Researcher: The surface this antibody Fv covers on the flagellar transcriptional regulator FlhC, from a Gammaproteobacteria bacterium, runs from helices bearing leucines and acidic residues to a neighbouring patch of strands and cysteines.

The target sequence is: MNLEETAVLLLLRSQHLDVGTIMDLLDLGDREFREMTTRNSQIHELLEARRQGTLPAIEVEPKQCLACSEWFMPYASERYCSDPCKVAGNIQNV

The starting Fv is: VH: EVQLVESGGGLVQPGGSLRLSCAASGFTFSDYWMNWVRQAPGKGLEWVANINKNGILIYYVDSVRGRFTISRDNAKNSLYLQMNSLRAEDTAVYYCARDRRKQGFFTQYSFDYWGQGTLVTVSS VL: DIQMTQSPSTLSASVGDRVTITCRASQSIDSLLAWYQQKPRKAPKLLIYKASRLQSGVPSRFSGSGSGTEFTLTISSLQPDDFATYYCQQAQSLPPTFGGGTKVEIK

Backbone model:
Amino acid sequence: MNLEETAVLLLLRSQHLDVGTIMDLLDLGDREFREMTTRNSQIHELLEARRQGTLPAIEVEPKQCLACSEWFMPYASERYCSDPCKVAGNIQNV
Amino acid sequence: EVQLVESGGGLVQPGGSLRLSCAASGFTFSDYWMNWVRQAPGKGLEWVANINKNGILIYYVDSVRGRFTISRDNAKNSLYLQMNSLRAEDTAVYYCARDRRKQGFFTQYSFDYWGQGTLVTVSS
Amino acid sequence: DIQMTQSPSTLSASVGDRVTITCRASQSIDSLLAWYQQKPRKAPKLLIYKASRLQSGVPSRFSGSGSGTEFTLTISSLQPDDFATYYCQQAQSLPPTFGGGTKVEIK
């Protein structure tokens, strides 16, 4: 399974991002995404769970960095995508 | 139409300095990561540096780290490369290049628009 | 750093020929490969991104394929305008790195 499929599997668990937004963030076109869904049953199963409203709750959602607005996957309660952005944000908050 | 126009190239002695500029038009400059890519005469392409939308995240190829400084001024739609301690191996045409992607969870480093380039010659 | 190896370094072909250029990465880059065309004394032009996606305005005779470590650029029927040097570039990680180029000469 490649990095794109792994990223799709991760992001499809989001409770707040719609599929169109996920595709845009991963630079995926409609045809490419349909082909990916066809060849990867885990992606198909997550899409079905989304349609049925049966996705398990997940604590970590994708966020935009408070300093630079880049999208990232935080661990825990992180609000900055990197150490340089964290430093820049702490200066602005002072 | 997207345009990128480099300037500031020229002849300089080893150990000297130059500042390159790139004027952008035809797109929202602040929405894009920007890059410098160089090409020594008769040689292939070498990525030099990039800078993110607001200028906080900056990366360099190892051979220029500590000598070159990339910067941008979004109010002036301009990208810069300050080159210090220049060496003969820095002789190249320097291109300003726009990253194709405006946003995403991982950066894809492909360059959809390039300027015409500006020649930097480092020679005694 | 990821090394990119292009072959051949020079290629001679006639108008109408099918041309194939190969690019190999020193480690997997999935599908994150770009192809550029460069004419003498001109800036590179993006042809293909994500290994197979045709950039807007690029003629359909250009196509790309591959994933992992092996990639190809194909020109289905070579035209006089296609005389140029072609570069592959891994787009997955910093520093982005280019192949050594393939000069296509038209006989």
């Amino acid at each position: 399974m490649n990095l794109e499929e792994t990223a799709v599997l991760l992001l499809l668990r989001s409770q707040h991002l719609d599929v169109g937004t996920i595709m845009d963030l991963l630079d995926l076109g409609d045809r490419e995404f349909r082909e990916m869904t066809t060849r990867n049953s885990q992606i198909h199963e997550l899409l079905e769970a989304r349609r049925q409203g049966t996705l398990p709750a997940i604590e970590v959602e994708p966020k935009q960095c408070l300093a630079c607005s880049e999208w990232f996957m935080p661990y825990a309660s992180e609000r900055y995508c990197s150490d340089p952005c964290k430093v820049a944000g702490n200066i602005q908050n002072v | 139409e997207v345009q990128l126009v480099e300037s500031g190239g020229g002849l300089v002695q080893p150990g000297g300095s130059l500042r390159l500029s790139c004027a952008a038009s035809g797109f929202t400059f602040s929405d894009y990561w920007m890059n410098w890519v160089r090409q020594a005469p008769g040689k292939g392409l070498e990525w030099v540096a990039n800078i993110n939308k607001n200028g906080i995240l900056i990366y360099y190829v190892d051979s220029v780290r500590g000598r070159f400084t990339i910067s941008r001024d979004n109010a002036k739609n301009s990208l810069y490369l300050q080159m210090n301690s220049l060496r003969a191996e820095d002789t190249a045409v320097y291109y300003c290049a726009r990253d194709r992607r405006k946003q995403g969870f991982f950066t894809q480093y492909s360059f959809d628009y390039w300027g015409q380039g500006t020649l930097v010659t480092v020679s005694s | 750093d990821i090394q990119m190896t292009q072959s051949p370094s020079t290629l001679s072909a006639s108008v109408g020929d099918r041309v194939t250029i190969t690019c190999r990465a020193s480690q997997s880059i999935d599908s994150l490969l770009a192809w550029y065309q460069q004419k003498p004394r001109k800036a590179p032009k993006l042809l293909i991104y994500k290994a197979s996606r045709l950039q807007s305005g690029v003629p359909s005779r250009f196509s790309g394929s591959g994933s992992g470590t092996e990639f190809t650029l194909t020109i289905s029927s070579l035209q006089p305008d296609d005389f140029a040097t072609y570069y592959c570039q891994q787009a997955q990680s910093l520093p982005p790195t280019f192949g050594g180029g393939t000069k296509v000469e038209i006989k």

How does the Fv sit there?

Modeller: These structures and binding outcomes are all predictions, with no measurements behind them. Numbering is sequential along each chain, and binder residues are marked VH or VL.

CDR-H3 covers the middle of the site, with VH F105 and F106 against the target's leucines and VH R100 and R101 beside target D27. CDR-H2 lies over target A67, C68, P84 and C85, while VH W33 and K53 reach target E70. In CDR-L2, VL K50 and R53 face the acidic patch of target E4 and E32. Each step is compared with the running best, initially this design.

Researcher: What happens with VH I56T, VH R101A and VL R53K?

Modeller: Computed binding goes down sharply. In the starting design, VH I56 rests on target A67, P84 and C85, VH R101 hydrogen-bonds to the backbone of target D24 and L25, and VL R53 pairs with target E32. Lysine keeps the charge, but threonine offers less hydrophobic surface and alanine has no side-chain hydrogen bonds. The variant has no reliable pose, so these are only possible causes.

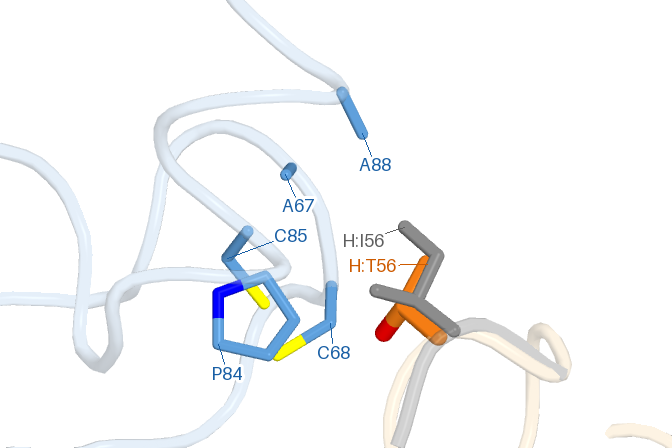
VH I56T is overlaid on the earlier pose near target A67, P84 and C85, with the old side chain gray, the new one orange and target residues blue. Only one of the repeated predictions is pictured each time, with dashes for its possible hydrogen bonds; some don't hold up in repeat predictions, and the text doesn't count them.

Researcher: And VH L57R and R101Y with VL D30S?

Modeller: That ranks far worse. Arginine puts a charge where VH L57 meets the nonpolar target P84 and C85, and tyrosine removes a positive charge beside target D27. VL D30 only grazes target N2 and L3, so I suspect the VH mutations, though the new contacts are uncertain.

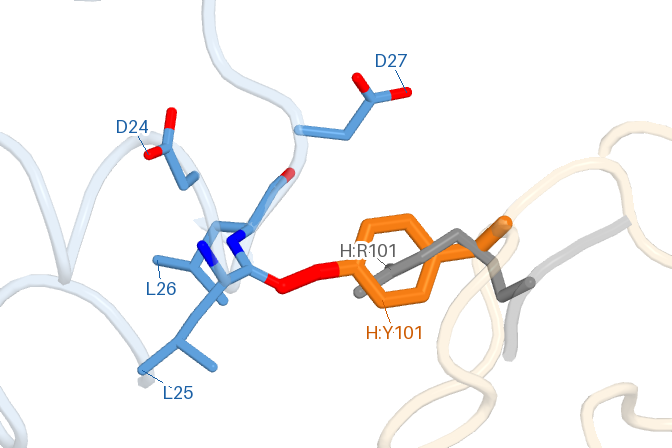
VH R101Y is shown beside target D24, L25, L26 and D27.

Researcher: How does VH F105N fare alongside VL K50P?

Modeller: The pair is predicted to diminish binding greatly. VH F105 lies against target L11, L25, P62 and W71, a hydrophobic surface that probably suits asparagine poorly. VL K50 forms salt bridges with target E4 and E32, which proline cannot do. The variant cannot be placed confidently, and either loss might be enough.

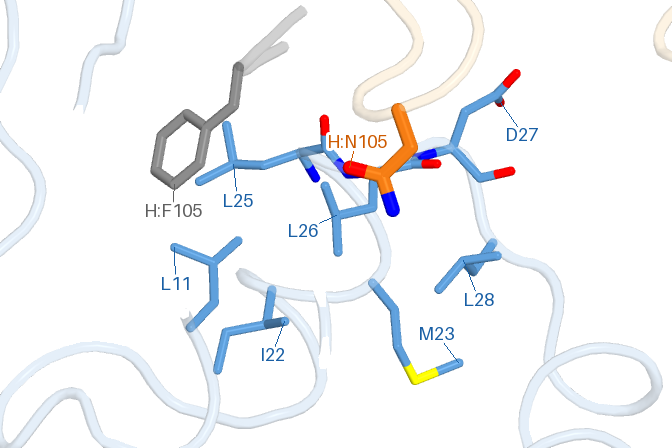
VH F105N is overlaid on the earlier pose near target L11, L25 and L26.

Researcher: What about VH I56S with VH Q103F?

Modeller: It scores far below the running best. Serine is small and polar for the patch VH I56 covers, and phenylalanine cannot reproduce the hydrogen bonds from VH Q103 to target D24 and W71. With both changed and no dependable pose, this does not show whether a ring fits at VH 103.

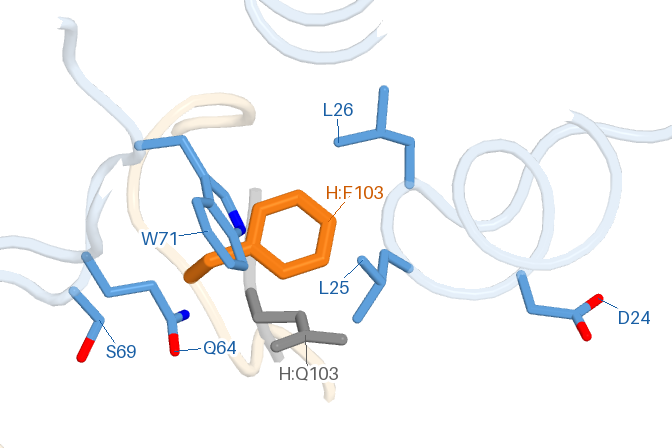
VH Q103F appears with target D24, L25, Q64 and W71.

Researcher: Suppose the mutations are VH L57F, F105I and F106L.

Modeller: Computed binding drops a long way. All three positions stay hydrophobic, but VH 57 grows beside target P84 and C85, and CDR-H3 loses the rings that meet target L11, W71, A7 and L26. Shape may matter as well as hydrophobicity, although the new packing is unresolved.

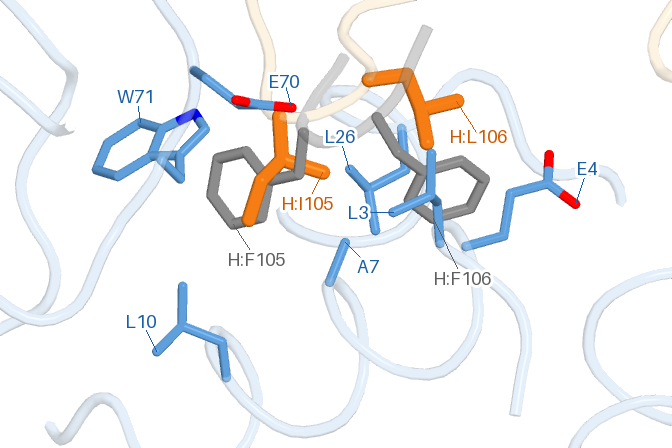
VH F105I and F106L are drawn with target A7, L10, L26 and W71.

Researcher: Where do VH R101M, VH F105V and VL R53Y land?

Modeller: They rank worse. The arginines facing target D27 and E32 both become neutral, and valine has much less surface than VH F105 to offer target L11 and W71. Lost charge pairing and lost packing are both plausible, with no trustworthy pose to distinguish them.

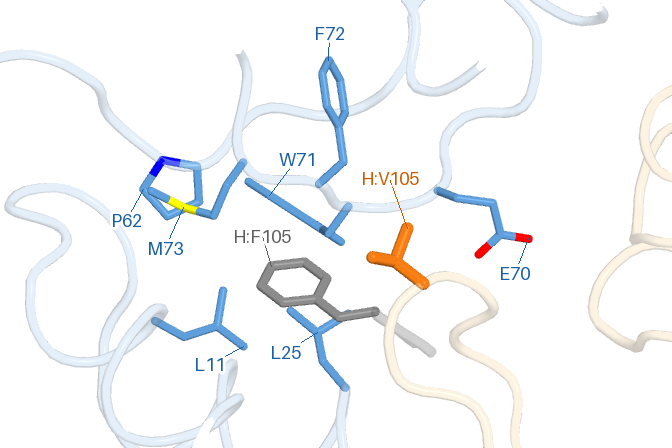
VH F105V is shown among target L11, L25, P62 and W71.

Researcher: What comes of VH I56A, Q103N and Q108G?

Modeller: This step is predicted to diminish binding substantially. Alanine trims the side chain over target P84 and C85, and asparagine may be too short to span target D24 and W71. VH Q108 only brushes target D27, though glycine could loosen CDR-H3. Where this variant sits is unclear.

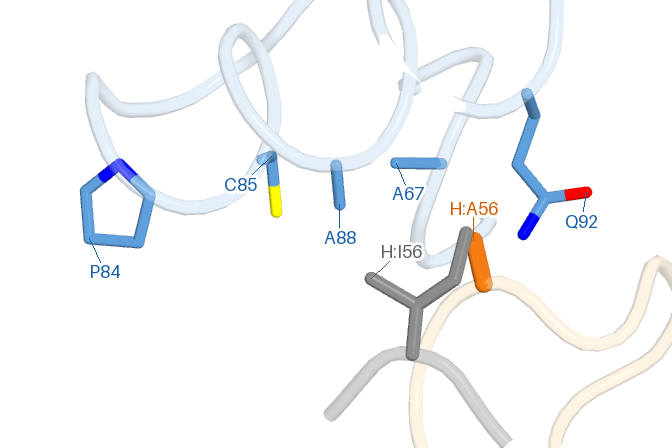
VH I56A appears beside target A67, P84, C85 and A88.

Researcher: And VH R100N together with VL D30M and K50N?

Modeller: That scores far lower. VH R100 forms a salt bridge with target D27, as VL K50 does with target E4 and E32, and neutral asparagines cannot replace those pairings. No firm pose emerges, but I infer that this acidic surface favors positive partners. The part played by VL D30M is unknown.

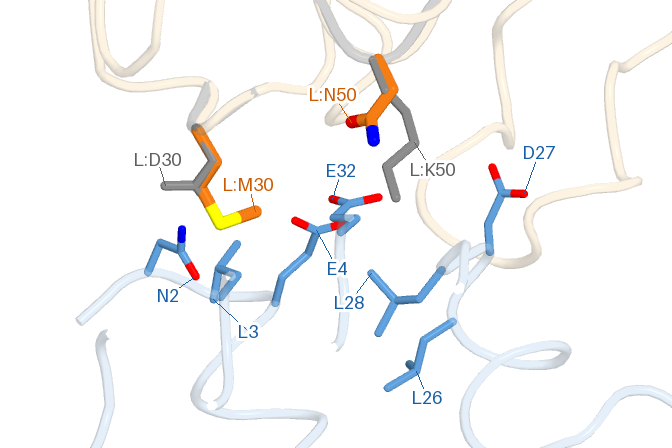
VL K50N and D30M are overlaid on the earlier pose near target L3, E4, D27 and E32.

Researcher: What is the prediction for VH R101D plus VL D30Y?

Modeller: Computed binding goes down steeply. Aspartate reverses the charge next to target D24 and D27, where repulsion would be expected. The tyrosine adds bulk near target N2 and L3, and without a credible pose I cannot exclude an effect there.

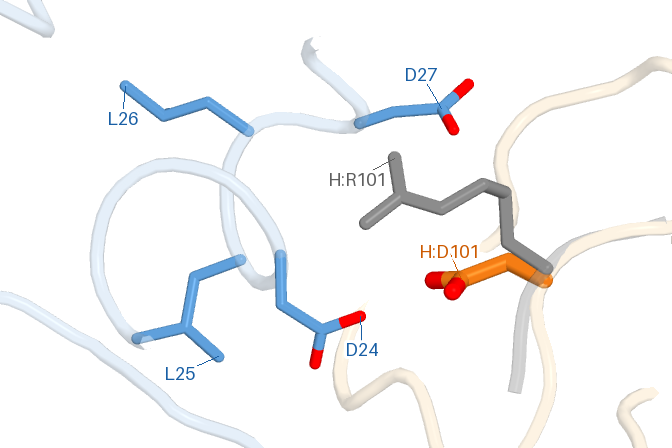
VH R101D is overlaid on the earlier pose beside target D24 through D27.

Researcher: Take VH N54S, VH R100L and VL D30P.

Modeller: The combination ranks far worse. VH N54 hydrogen-bonds to the backbone of target A67 and leans on target C68, which serine may not reach. Leucine cannot form the salt bridge to target D27, and proline could distort CDR-L1. These are inferences from the old contacts, since the new ones are undetermined.

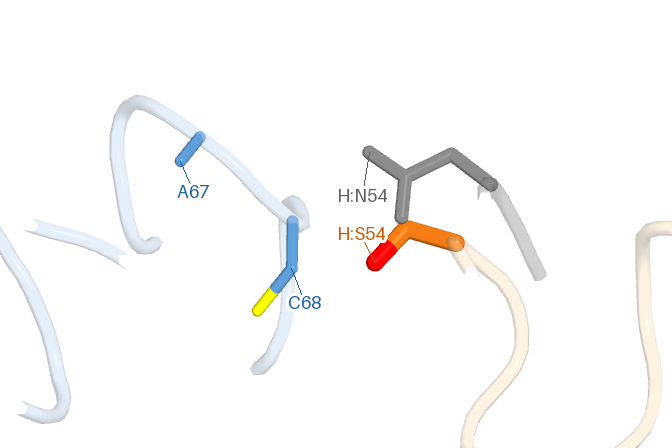
VH N54S is drawn next to target A67 and C68.

Researcher: How about VH I56A, G104R and T107P?

Modeller: These are predicted to boost binding, and all three enter the running best. Their own contacts explain little: VH A56 now only skims target P84 and C85, VH R104 remains as peripheral as the glycine, and VH 107 has no stable contact before or after.

Nearby, VH R101 gains salt bridges to target D24 and D27 while losing its hydrogen bond to the target L25 backbone, and VH F105 reaches target L10. Replacing glycine and adding proline may settle CDR-H3 in a useful shape, but no single mutation can take the credit.

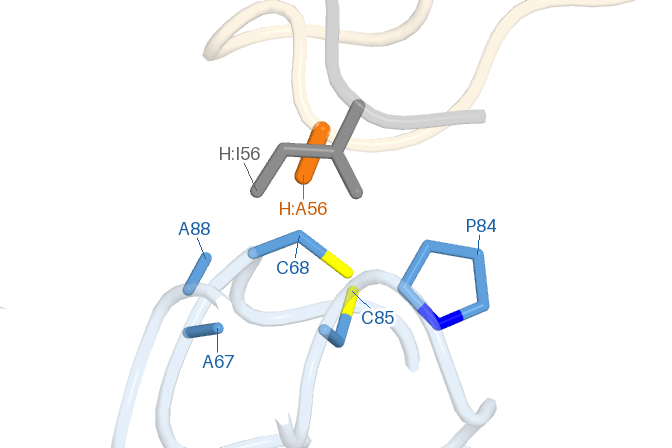
VH I56A is shown with target A67, C68, P84 and C85.

Researcher: On that background, what do VH N52K, VH L57I and VL D30E do?

Modeller: Computed binding is about level, so they are not kept. VH K52 turns a slight touch on target C68 into packing and forms a salt bridge with target E70. VH I57 still meets target C85, and VL E30 sits more closely on target L3. VH R104 also gains a backbone hydrogen bond with target W71. However, VH W33 loses its hydrogen bond to target E70 and VH Q108 its packing on target D27, so gains and losses may cancel.

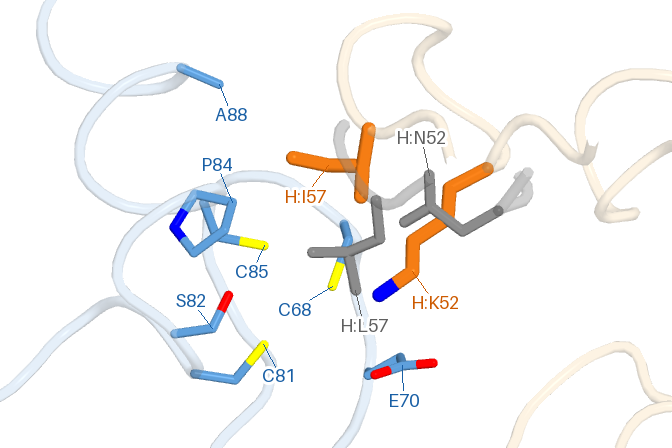
VH L57I and N52K appear with target C68, E70, P84 and C85.

Researcher: What follows from VH N52S, N54Q and R101P?

Modeller: The variant scores far below the running best. Proline removes the arginine now paired with target D24 and D27, and may bend the loop. Glutamine lengthens a side chain fitted against target A67 and C68, while VH N52 has little contact to lose. The pose is too uncertain to confirm any cause.

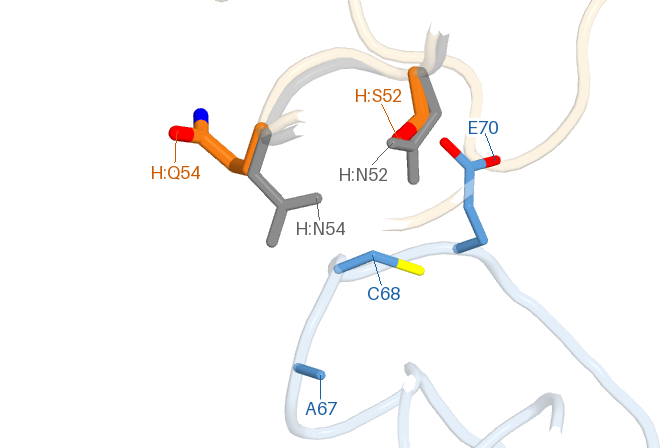
VH N54Q and N52S are overlaid on the earlier pose near target A67, C68 and E70.

Researcher: And VH K53H paired with VH F106I?

Modeller: Predicted binding goes down markedly. VH K53 hardly touches target E70 in the running best, whereas VH F106 rests on target A7 and L26. A branched isoleucine may fill that space poorly, though the lysine's charge could also matter, and there is no convincing pose to consult.

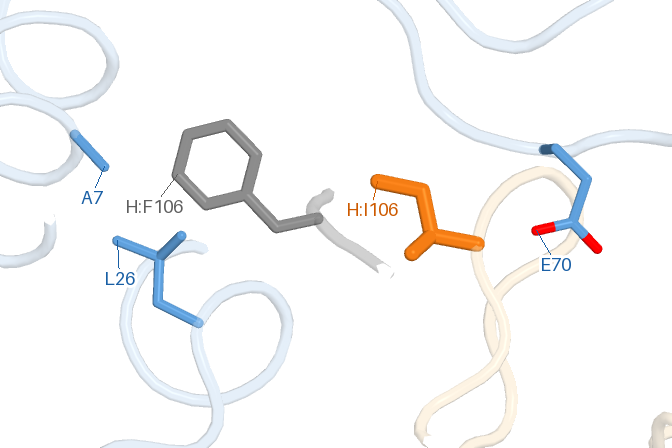
VH F106I is overlaid on the earlier pose with target A7, L26 and E70.

Researcher: What about VH Q103F, R104P and Q108G?

Modeller: They rank much worse. The glutamines being replaced supply a hydrogen bond to target W71, from VH 103, and packing on target D27, from VH 108. VH R104 makes only glancing contact, but proline and glycine both alter backbone preferences. The loop may change shape, although its placement is unreliable.

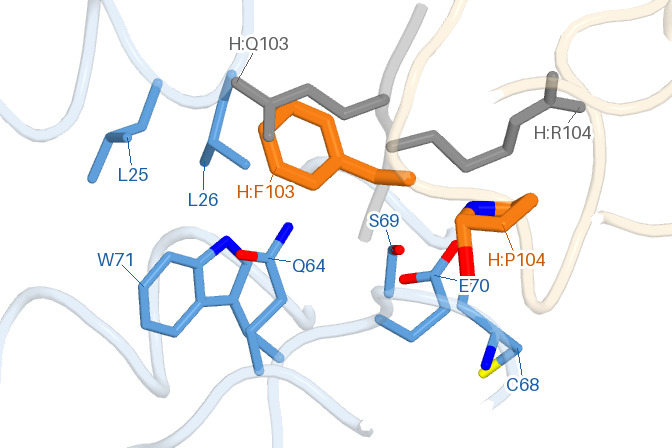
VH Q103F and R104P are drawn with target L25, E70 and W71.

Researcher: How do VH A56I and I58K compare?

Modeller: Computed binding goes up, and both are carried forward. Where alanine scarcely reaches the target, the restored isoleucine packs against target A67, P84, C85 and A88, which suggests this patch favors a larger hydrophobic side chain. VH 58 has no lasting contact as either residue, but lysine might help through longer-range attraction, so the credit stays shared.

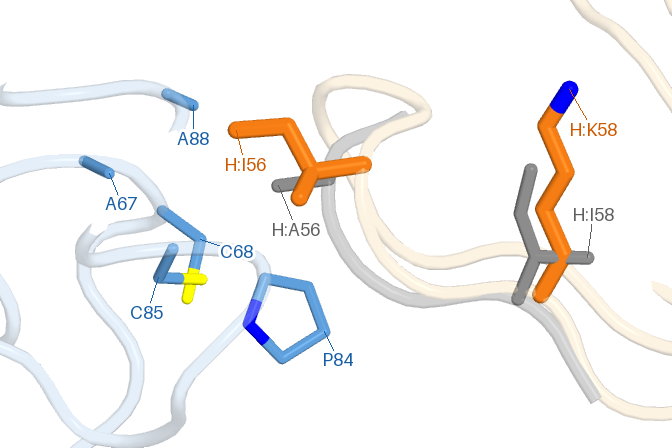
VH A56I and I58K are shown with target A67, P84, C85 and A88.

Researcher: What happens with VH Q103W, R104N and Y109S?

Modeller: The ranking is essentially unchanged, and the running best stays. VH W103 keeps the hydrogen bond to target D24, loses the one to target W71, and spreads over target D24, L25, E70 and W71. VH N104 adds a backbone hydrogen bond with target E70, while VH 109 has no steady contact either way. VH F105, VH F106 and VL D30 gain packing on target M73, E4 and N2, respectively. Perhaps offsetting this, VH R101 loses its bonds to target D24 and its packing on target D27.

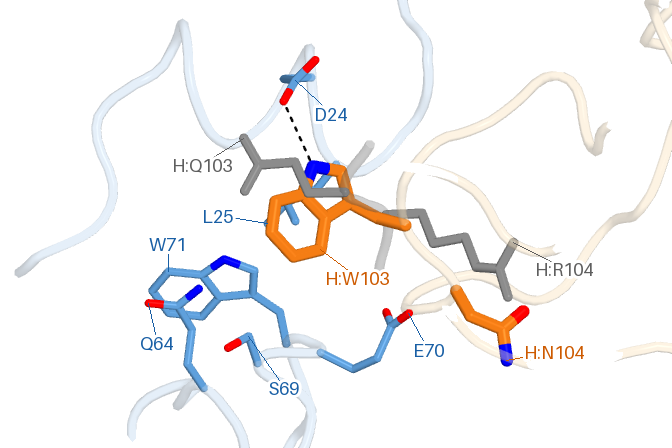
VH Q103W and R104N appear with target D24, L25, E70 and W71.

Researcher: And VH Q103W and R104N with VL Q92L?

Modeller: This scores above the running best and replaces it. VH W103 trades glutamine's hydrogen bonds for broad packing on target D24, L25, E70 and W71, and VH N104 again makes its backbone hydrogen bond. VH F105 and F106 reach target M73 and E4, and VH K53 regains its salt bridge with target E70. Meanwhile VH W33 loses packing on target E70, and VH R101 its bonds to target D24.

VL L92 only just reaches target L3, where the glutamine has no stable contact. The difference from the previous step could come from that leucine, from retaining VH Y109, or both.

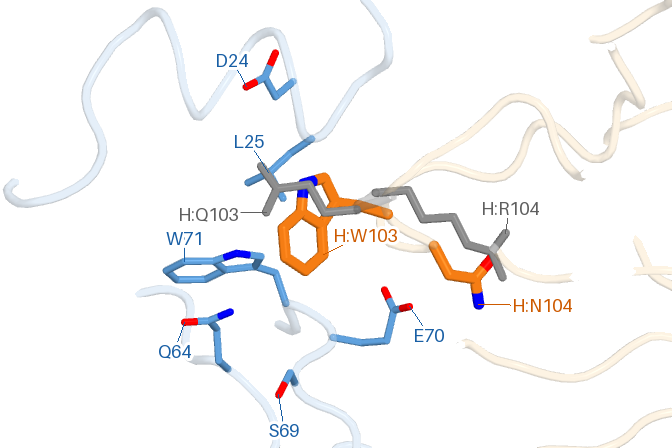
VH Q103W and R104N are drawn beside target D24, L25, E70 and W71.

Researcher: Which design is best overall?

Modeller: That one, which differs from the start by VH I58K, Q103W, G104N and T107P and VL Q92L. It ranks far better than the starting design, with moderate confidence in its predicted interface.

Its sequence is: VH: EVQLVESGGGLVQPGGSLRLSCAASGFTFSDYWMNWVRQAPGKGLEWVANINKNGILKYYVDSVRGRFTISRDNAKNSLYLQMNSLRAEDTAVYYCARDRRKWNFFPQYSFDYWGQGTLVTVSS VL: DIQMTQSPSTLSASVGDRVTITCRASQSIDSLLAWYQQKPRKAPKLLIYKASRLQSGVPSRFSGSGSGTEFTLTISSLQPDDFATYYCQQALSLPPTFGGGTKVEIK

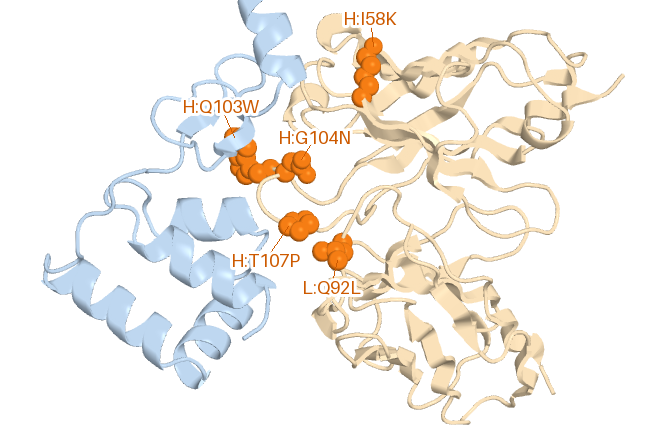
The whole final complex shows the target in pale blue and the binder in pale orange, with side chains that differ from the start as orange spheres.

Researcher: So what does this target want from a binder?

Modeller: The predictions favor an aromatic centre, with VH W103 over target L25 and W71, VH F105 on target L11 and W71 through M73, and VH F106 on target L3, A7 and L26. Beside it, they favor aliphatic side chains at VH 56 and 57 against target P84 and C85, and hydrogen bonds from VH N54 to the target A67 backbone and from VH W33 to target E70.

Positive charges match the surrounding acids: VH K53 for target E70, VH R100 for target D27, and VL K50 and R53 around target E4 and E32. Arginine also looks worth keeping at VH 101, since every variant replacing it ranks lower, although it is not a main contact in the final model.

Because the mutations come in groups, these preferences remain inferences. The predictions argue against combinations that replace the rings at VH 105 and 106, even with other hydrophobic residues, or that neutralize or reverse the positive charges facing the target's acids.